# Shaping a minibinder for a Halosimplex PemK/MazF toxin

The surface this binder covers is a long, exposed loop and the strands beside it. The target is a type II toxin-antitoxin system PemK/MazF family toxin from Halosimplex, and the binder has 72 residues.

Target: MSEHLRCEVVTHPAIFQSYNRPYVIVSQSANPDYPDQQIALGISTTNAQDSIPISADDWEVGQLSKQSYIVPRYPTVLSATNINHTVGALSQQVVDEAVEALSETIGYS

Starting binder: MRKLRVSIYDDDKLRATAEIALDAKSIELTANGERLIAIPVVKPGRPPPNVFVTPAEGELDHDYEISVVEVN

Predicted starting complex, target first:
């Protein structure tokens, strides 16, 4: 079906929720054993501690209309079949920053 | 002529769409009764082109996802 790449921002159902939320894909490629699955970080309009603000210059294409933040403490697995639509893509630089923050959160250094 | 298709989503539903030429100044869209101004953004050496969307006035009532695709 459609292939989703690292740095793409998509909408996908939230875990245990009936509504969709934006997520940024952070995995380099689909899992070869489960090719429809990708690893992503949630995006929120709430400026929580350790969240990464998304500036206008961080959008390669597309946009979210309100100030948004990548939330590194909420990694999740997405299924491509459950993706509702693609918003756009963020720069490699801001995605790398978010992955670094995730690494610190889980204790890797 | 190179054009961009701008699509405005809210609540996972397409609310507005338009095509805009890369050299246009702007175009107006309306979604959920709110007026939005879409401005093409072309950064030299930085693909792909984008569209910046801002409310025509005030603050927006809705969280929009703004999708941009170049149309051949």
């Amino acid at each position: 079906m459609s292939e989703h790449l690292r740095c793409e921002v998509v909408t996908h159902p939230a875990i245990f929720q009936s509504y969709n939320r934006p997520y940024v894909i952070v995995s380099q490629s689909a899992n070869p054993d489960y090719p429809d699955q990708q690893i992503a970080l949630g995006i929120s309009t709430t400026n929580a501690q350790d969240s990464i603000p998304i500036s206008a210059d961080d959008w390669e294409v597309g946009q979210l209309s309100k100030q948004s933040y990548i939330v590194p403490r909420y990694p999740t697995v997405l299924s491509a079949t459950n993706i509702n639509h693609t918003v756009g893509a963020l720069s490699q630089q801001v995605v790398d920053e978010a992955v670094e923050a995730l690494s610190e959160t889980i204790g890797y250094s | 002529m190179r054009k961009l298709r701008v699509s405005i989503y809210d609540d996972d539903k397409l609310r507005a769409t338009a095509e805009i030429a890369l050299d246009a100044k702007s175009i107006e869209l309306t979604a959920n009764g709110e007026r939005l101004i879409a401005i093409p953004v072309v950064k030299p050496g930085r693909p792909p082109p984008n569209v910046f969307v801002t409310p025509a006035e005030g603050e927006l009532d809705h969280d929009y996802e703004i999708s941009v695709v170049e149309v051949n």

The target loop runs from W59 to S68, next to a patch formed by T11, N20 and N84 to V87. Every structure and every change in binding here is computed, not measured. Each round tests swaps in the binder against the incumbent, the best design so far.

## Round 1: K43R/V53A/H62F

K43 forms a salt bridge with target D57, V53's backbone hydrogen-bonds to target Q63, and H62 grazes target S65 and K66. With these swaps, would we expect a poorer binder?

Prediction: yes, much poorer. No reliable pose emerges. Arginine keeps the charge and alanine the backbone, so the old contacts offer little explanation.

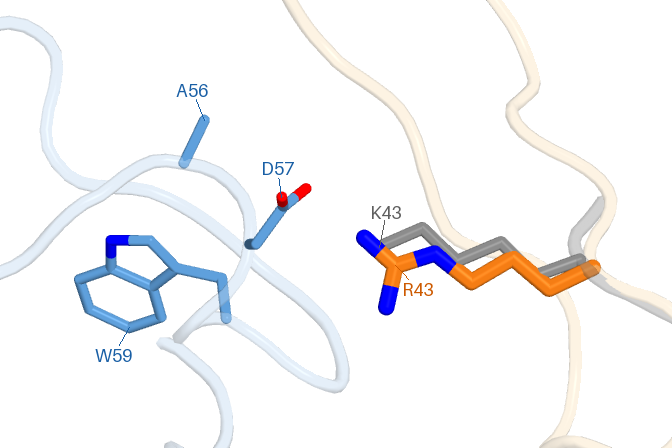
K43R overlaid on the earlier pose near target A56, D57 and W59, with the old side chain gray, the new one orange and the target blue. These views use one predicted model apiece and draw its polar contacts as dashes; a bond that most other predictions lack is treated as absent in the text.

## Round 2: F52I/H62W/E65M

F52 rests against target Q63, H62 skims the target loop, and strand residue E65 lies against target T11, L64 and V87. Which way, if any, does predicted binding move?

Prediction: sharply downward. The binder's placement becomes uncertain. Tryptophan may be too bulky at 62, though any of the swaps could be responsible.

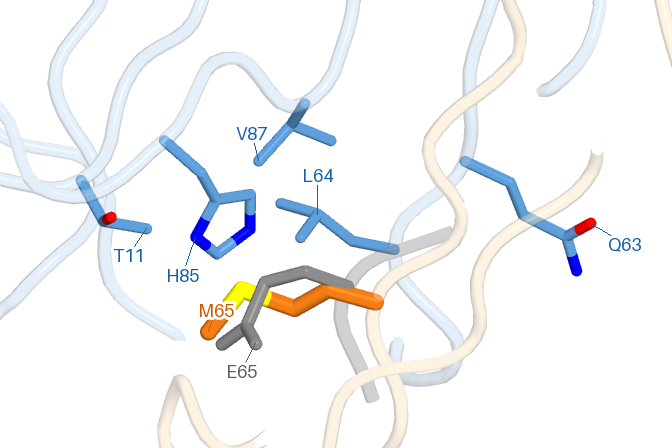
E65M near target T11, L64 and V87.

## Round 3: D63Q/E65G

D63 pairs its charge with target K66, while E65 contacts target T11, L64 and V87. Quick check: gain, loss or wash?

Prediction: a large loss, with no dependable pose. Glycine is a poor strand former and may loosen the binder's pairing with the target.

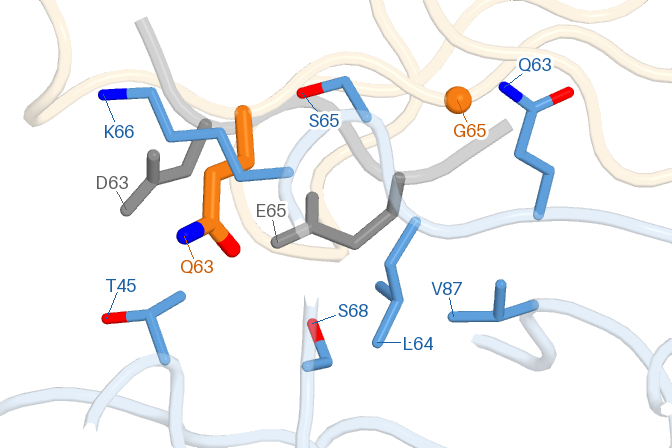
D63Q/E65G overlaid on the earlier pose near target K66, S68 and V87.

## Round 4: N50I/V51I

N50 touches target V61 and hydrogen-bonds to the backbone of target G62; V51 brushes target Q63. What is the modelled effect?

Prediction: decline, and a steep one. The complex no longer settles convincingly, perhaps because isoleucine's side chain cannot make asparagine's hydrogen bond.

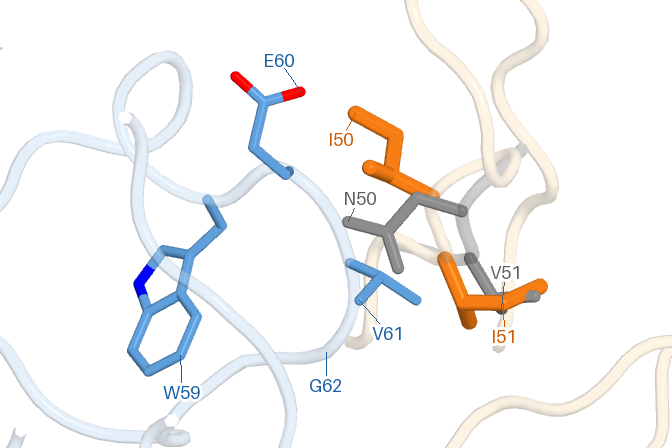
N50I/V51I overlaid on the earlier pose near target V61 and G62.

## Round 5: E34D/E65A

E34 has no lasting target contact, whereas E65 meets target T11, L64 and V87. What happens to the complex's predicted strength?

Prediction: nothing notable, so the incumbent stays. A65 touches only target V87, while binder D12 and S67 add hydrogen bonds to target H85 and V87, respectively. The long glutamate looks dispensable.

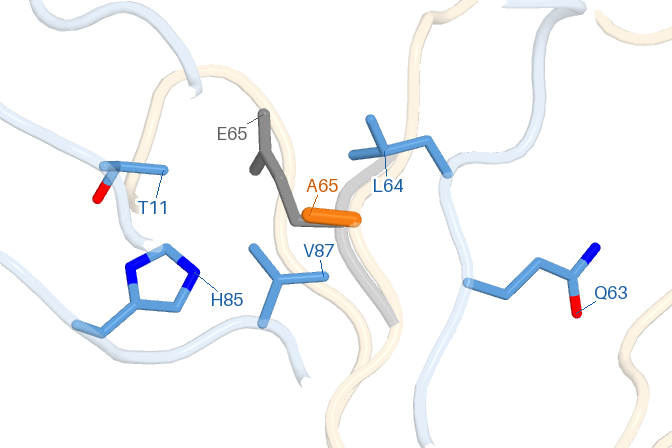
E65A near target T11, L64 and V87.

## Round 6: Y9E/H62G/I66Y

Y9 leans on target H85, and H62 skims the target loop. I66 pairs backbones with target Q63 and nestles against it and S65. Should we expect weaker binding?

Prediction: yes, far weaker. No trustworthy pose remains. Tyrosine may crowd the backbone pairing, and glutamate gives up the ring against target H85.

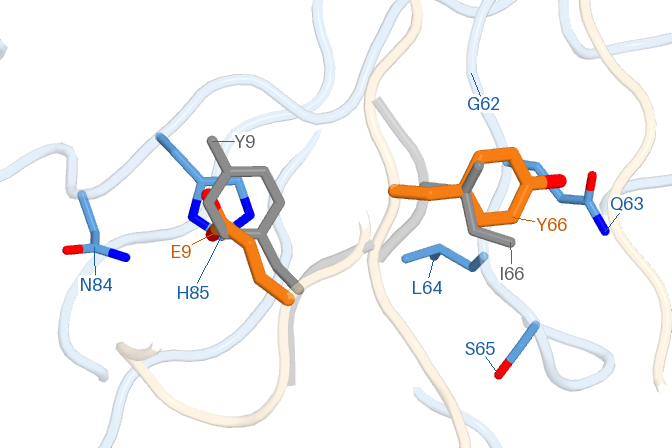
Y9E/I66Y overlaid on the earlier pose near target Q63, S65 and H85.

## Round 7: P48S/F52Q

These strand residues sit against target V61 and Q63, respectively. In what direction does modelled binding shift?

Prediction: it stays put, and so does the incumbent. S48 only grazes target E60, and Q52 target Q63, suggesting that neither original packing contact is essential.

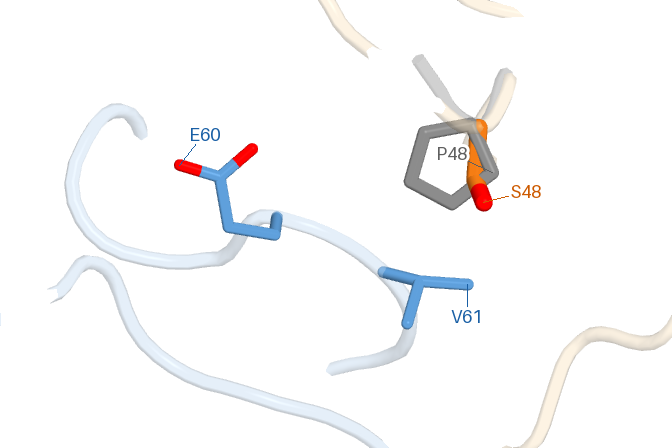
P48S near target E60 and V61.

## Round 8: G33K/P49A/D63Q

G33 makes no steady contact, P49 brushes target V61, and D63 salt-bridges to target K66. Gain, loss or wash?

Prediction: a gain, and all three swaps carry forward. Binder Q63 packs against target L64 and K66 and hydrogen-bonds to target S68 and the S65 and K66 backbone. Longer than aspartate and able to donate hydrogen bonds, glutamine plausibly suits this loop, although it is not tested alone. This also points suspicion at E65G in round 3.

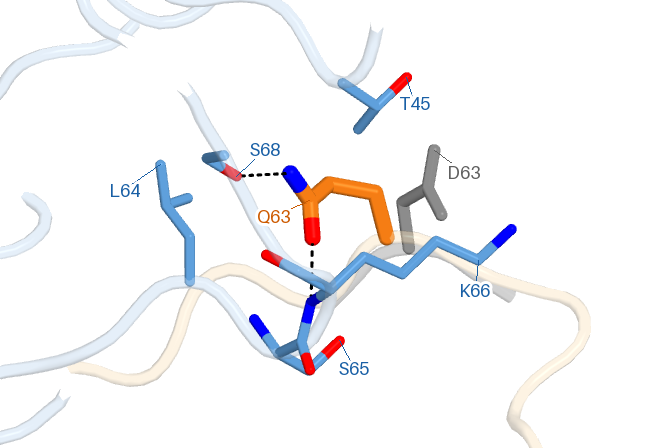
D63Q near target L64, S65, K66 and S68.

## Round 9: D12N/V53T

Loop residue D12 hydrogen-bonds to target T11, N20 and H85, and V53's backbone to target Q63. A verdict on the expected result?

Prediction: decline, a severe one. Both swaps roughly preserve shape, yet the pose becomes unreliable. That polar patch may need aspartate's charged pair of acceptor oxygens.

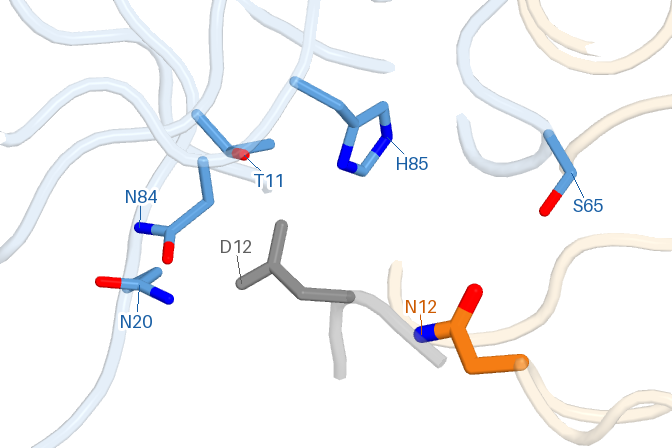
D12N overlaid on the earlier pose near target T11, N20 and H85.

## Round 10: P48N/E65A

P48 lies on target V61, and E65 on target T11, L64, H85 and V87. What does this pair do to computed binding?

Prediction: strengthens it, giving a new incumbent. N48 takes over from binder N50, touching target V61 and hydrogen-bonding to the G62 backbone, while binder V51's backbone bonds to target Q63. A65 retains target V87. Since E65A came out even in round 5, N48 may matter more, though the background has changed.

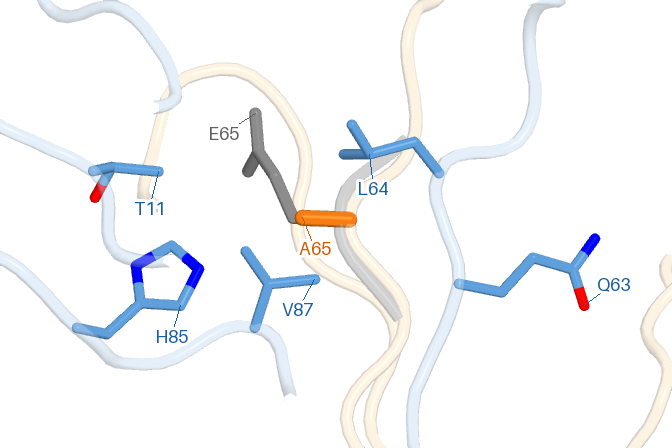
E65A near target T11, L64, H85 and V87.

## Round 11: S26E/P44N

Neither loop residue holds a steady target contact. Would the binder be predicted to fare worse?

Prediction: yes, worse. N44 grazes target E60, and neighboring binder K43 trades its salt bridge and hydrogen bond there for a bond to the target's D57 backbone. Proline's stiffness may help aim that lysine.

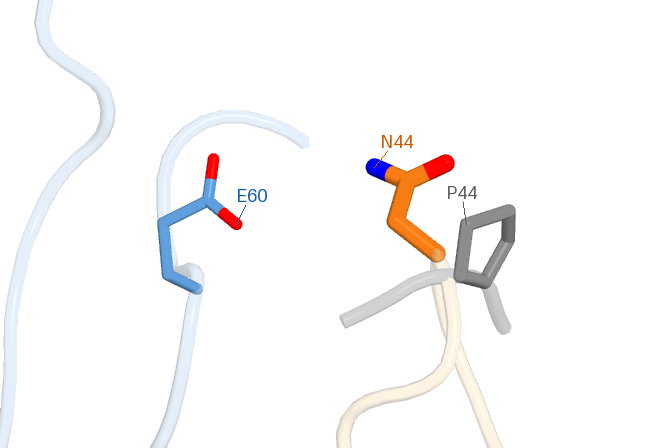
P44N near target E60.

## Round 12: S7T/H62K

S7 has no regular target contact; H62's backbone now hydrogen-bonds to target S65. Which way does predicted binding go?

Prediction: downward. K62 only skims target S65 and K66, binder K43 loses target E60, and binder N50 replaces N48 against target V61. The interface seems to shift, for no obvious reason.

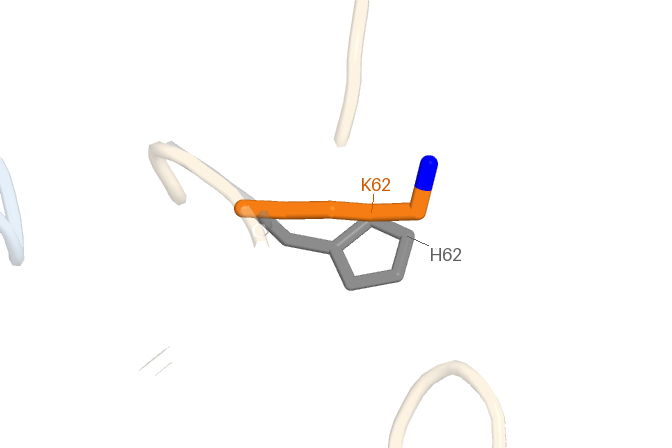
H62K, with no target residue close enough to draw.

## Round 13: Y9I/Q63N

Y9 contacts target H85, and binder Q63 engages target L64, S65, K66 and S68. Is this a gain, a loss or a wash?

Prediction: a loss. I9 still meets target H85. N63 keeps the bonds to the target backbone but misses L64 and S68, probably because it is a carbon shorter. Binder K43 also releases target E60.

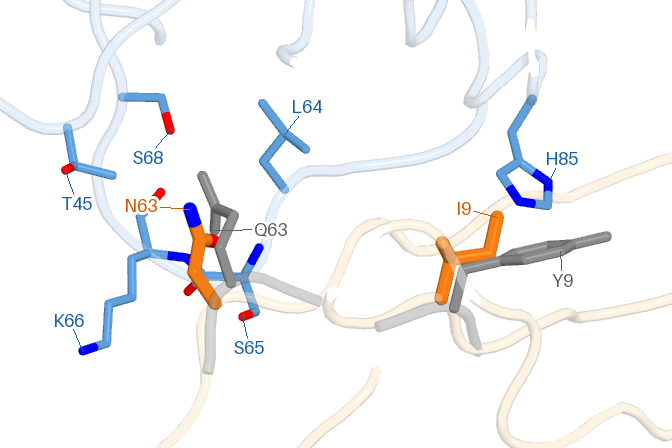
Y9I/Q63N near target L64, K66, S68 and H85.

## Round 14: D12A/I66H

D12 bonds to target T11, N20 and H85, while I66 pairs with target Q63. What verdict sums up the modelled change?

Prediction: decline, by a wide margin. No credible pose is found. Alanine cannot supply aspartate's hydrogen bonds, and histidine may suit the strand less well than branched isoleucine.

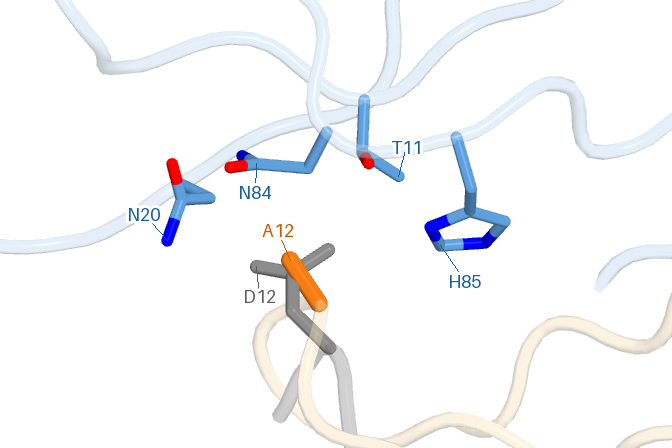
D12A near target T11, N20, N84 and H85.

## Round 15: I39E/L60N

I39 has no persistent target contact, and L60 just reaches target K66. How does the complex's expected strength respond?

Prediction: hardly at all, and the incumbent stands. Neither new residue holds on to the target, consistent with both being peripheral.

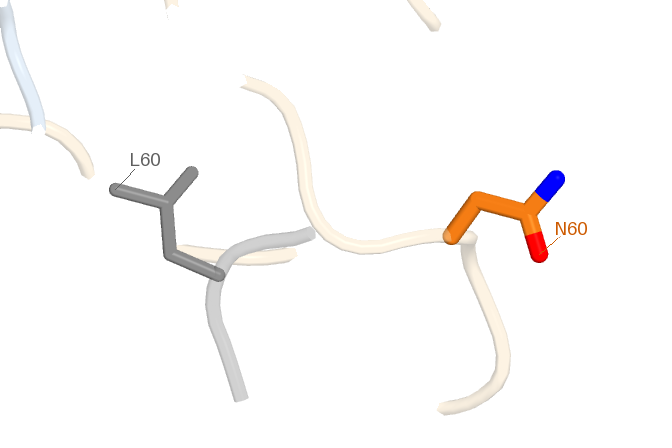
L60N, with the old binder overlaid on the new pose and no target residue close enough to draw.

## Round 16: P47A/S67W

P47 brushes target V61, and strand residue S67 hydrogen-bonds to the backbone of target T86 and V87. Would these swaps make a poorer predicted binder?

Prediction: yes, far poorer. A47 still brushes target V61, but W67 loses the hydrogen bonds, and binder V68 leaves target V61. A bulky ring probably cannot fit where the small hydroxyl does.

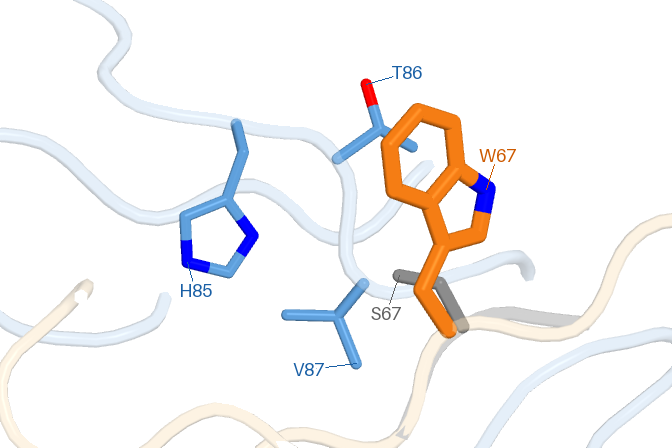
S67W near target H85, T86 and V87.

## Round 17: D12L/H62E/Y64R

D12 serves the target's T11, N20 and H85 patch. H62 and Y64 both bond to target S65 through their backbones, and Y64 also packs against it. Where does modelled binding head?

Prediction: steeply downward, leaving the pose unresolved. Putting nonpolar leucine among polar partners is a likely cause, though its companions may contribute.

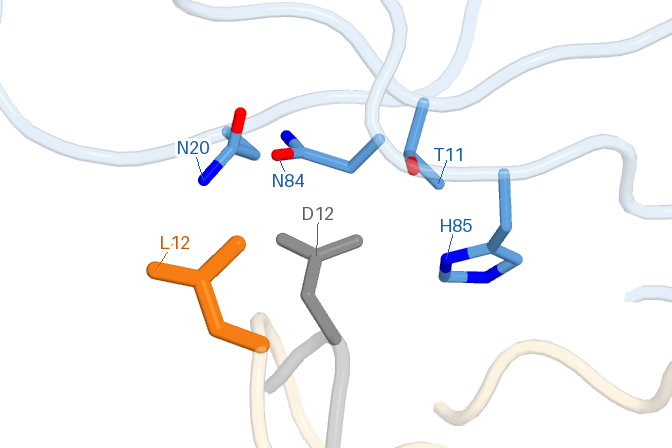
D12L near target T11, N20, N84 and H85.

## Round 18: E34D/H62K

E34 has no stable target contact, and H62's backbone bonds to target S65. Gain, loss or wash?

Prediction: a gain, and both swaps join the incumbent. K62 keeps the backbone bond and D34 makes no steady contact, so the contacts don't explain it. H62K lost alongside S7T in round 12, so its effect may depend on its partner.

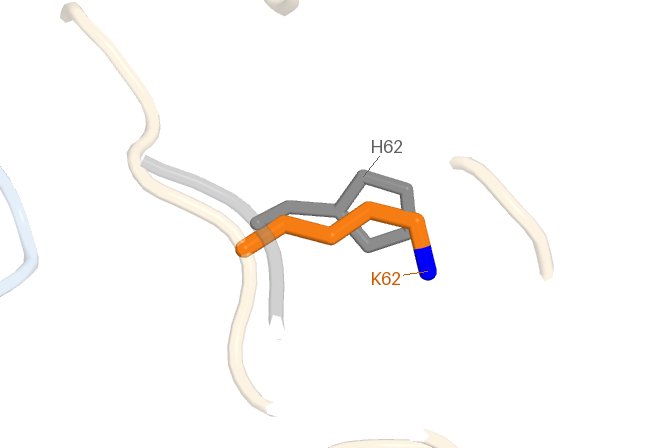
H62K, shown without target residues because none is close enough.

## Round 19: N48G/A49L/Y64W

N48 engages target V61 and G62, A49 grazes target Q63, and Y64 lies against target S65, backbone to backbone. What is the computed consequence?

Prediction: decline, a large one, with no convincing pose. Glycine removes the amide that bonds to target G62, and the larger side chains may disturb the fit.

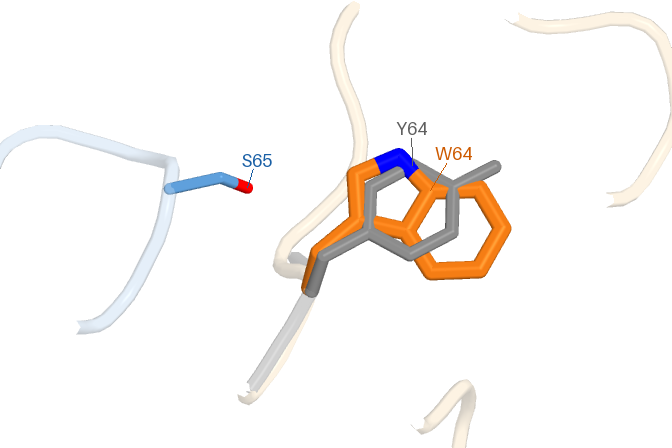
Y64W near target S65.

## What this target wants

The best design comes from round 18 and carries G33K/E34D/P48N/P49A/H62K/D63Q/E65A. It is predicted to bind far better than the start, with a confidently modelled interface.

Final binder: MRKLRVSIYDDDKLRATAEIALDAKSIELTANKDRLIAIPVVKPGRPNANVFVTPAEGELDKQYAISVVEVN

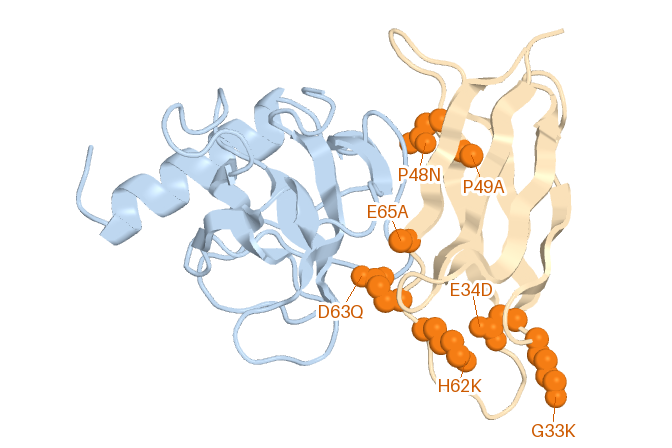
The final complex, with the target pale blue, the binder pale orange and side chains changed from the start as orange spheres.

The predictions favor a binder that follows the target loop's backbone, with Y64 pairing to target S65 and I66 to target Q63. Amides suit the flanks: glutamine at binder position 63 reaches target L64 through S68, and asparagine at 48 meets target V61 and G62.

On the neighboring patch, they favor aspartate at 12 for target T11, N20 and H85, with Y9 against that histidine. Small side chains fit beside target V87: alanine suffices at 65, and serine at 67 bonds to the target backbone. Binder K43 supplies a positive partner for target E60.

Variants that replace D12, put glycine at 65, or introduce larger rings at 62, 64, 66 or 67 all fare much worse in the predictions. Each includes other swaps, so these are changes to be wary of rather than proven causes.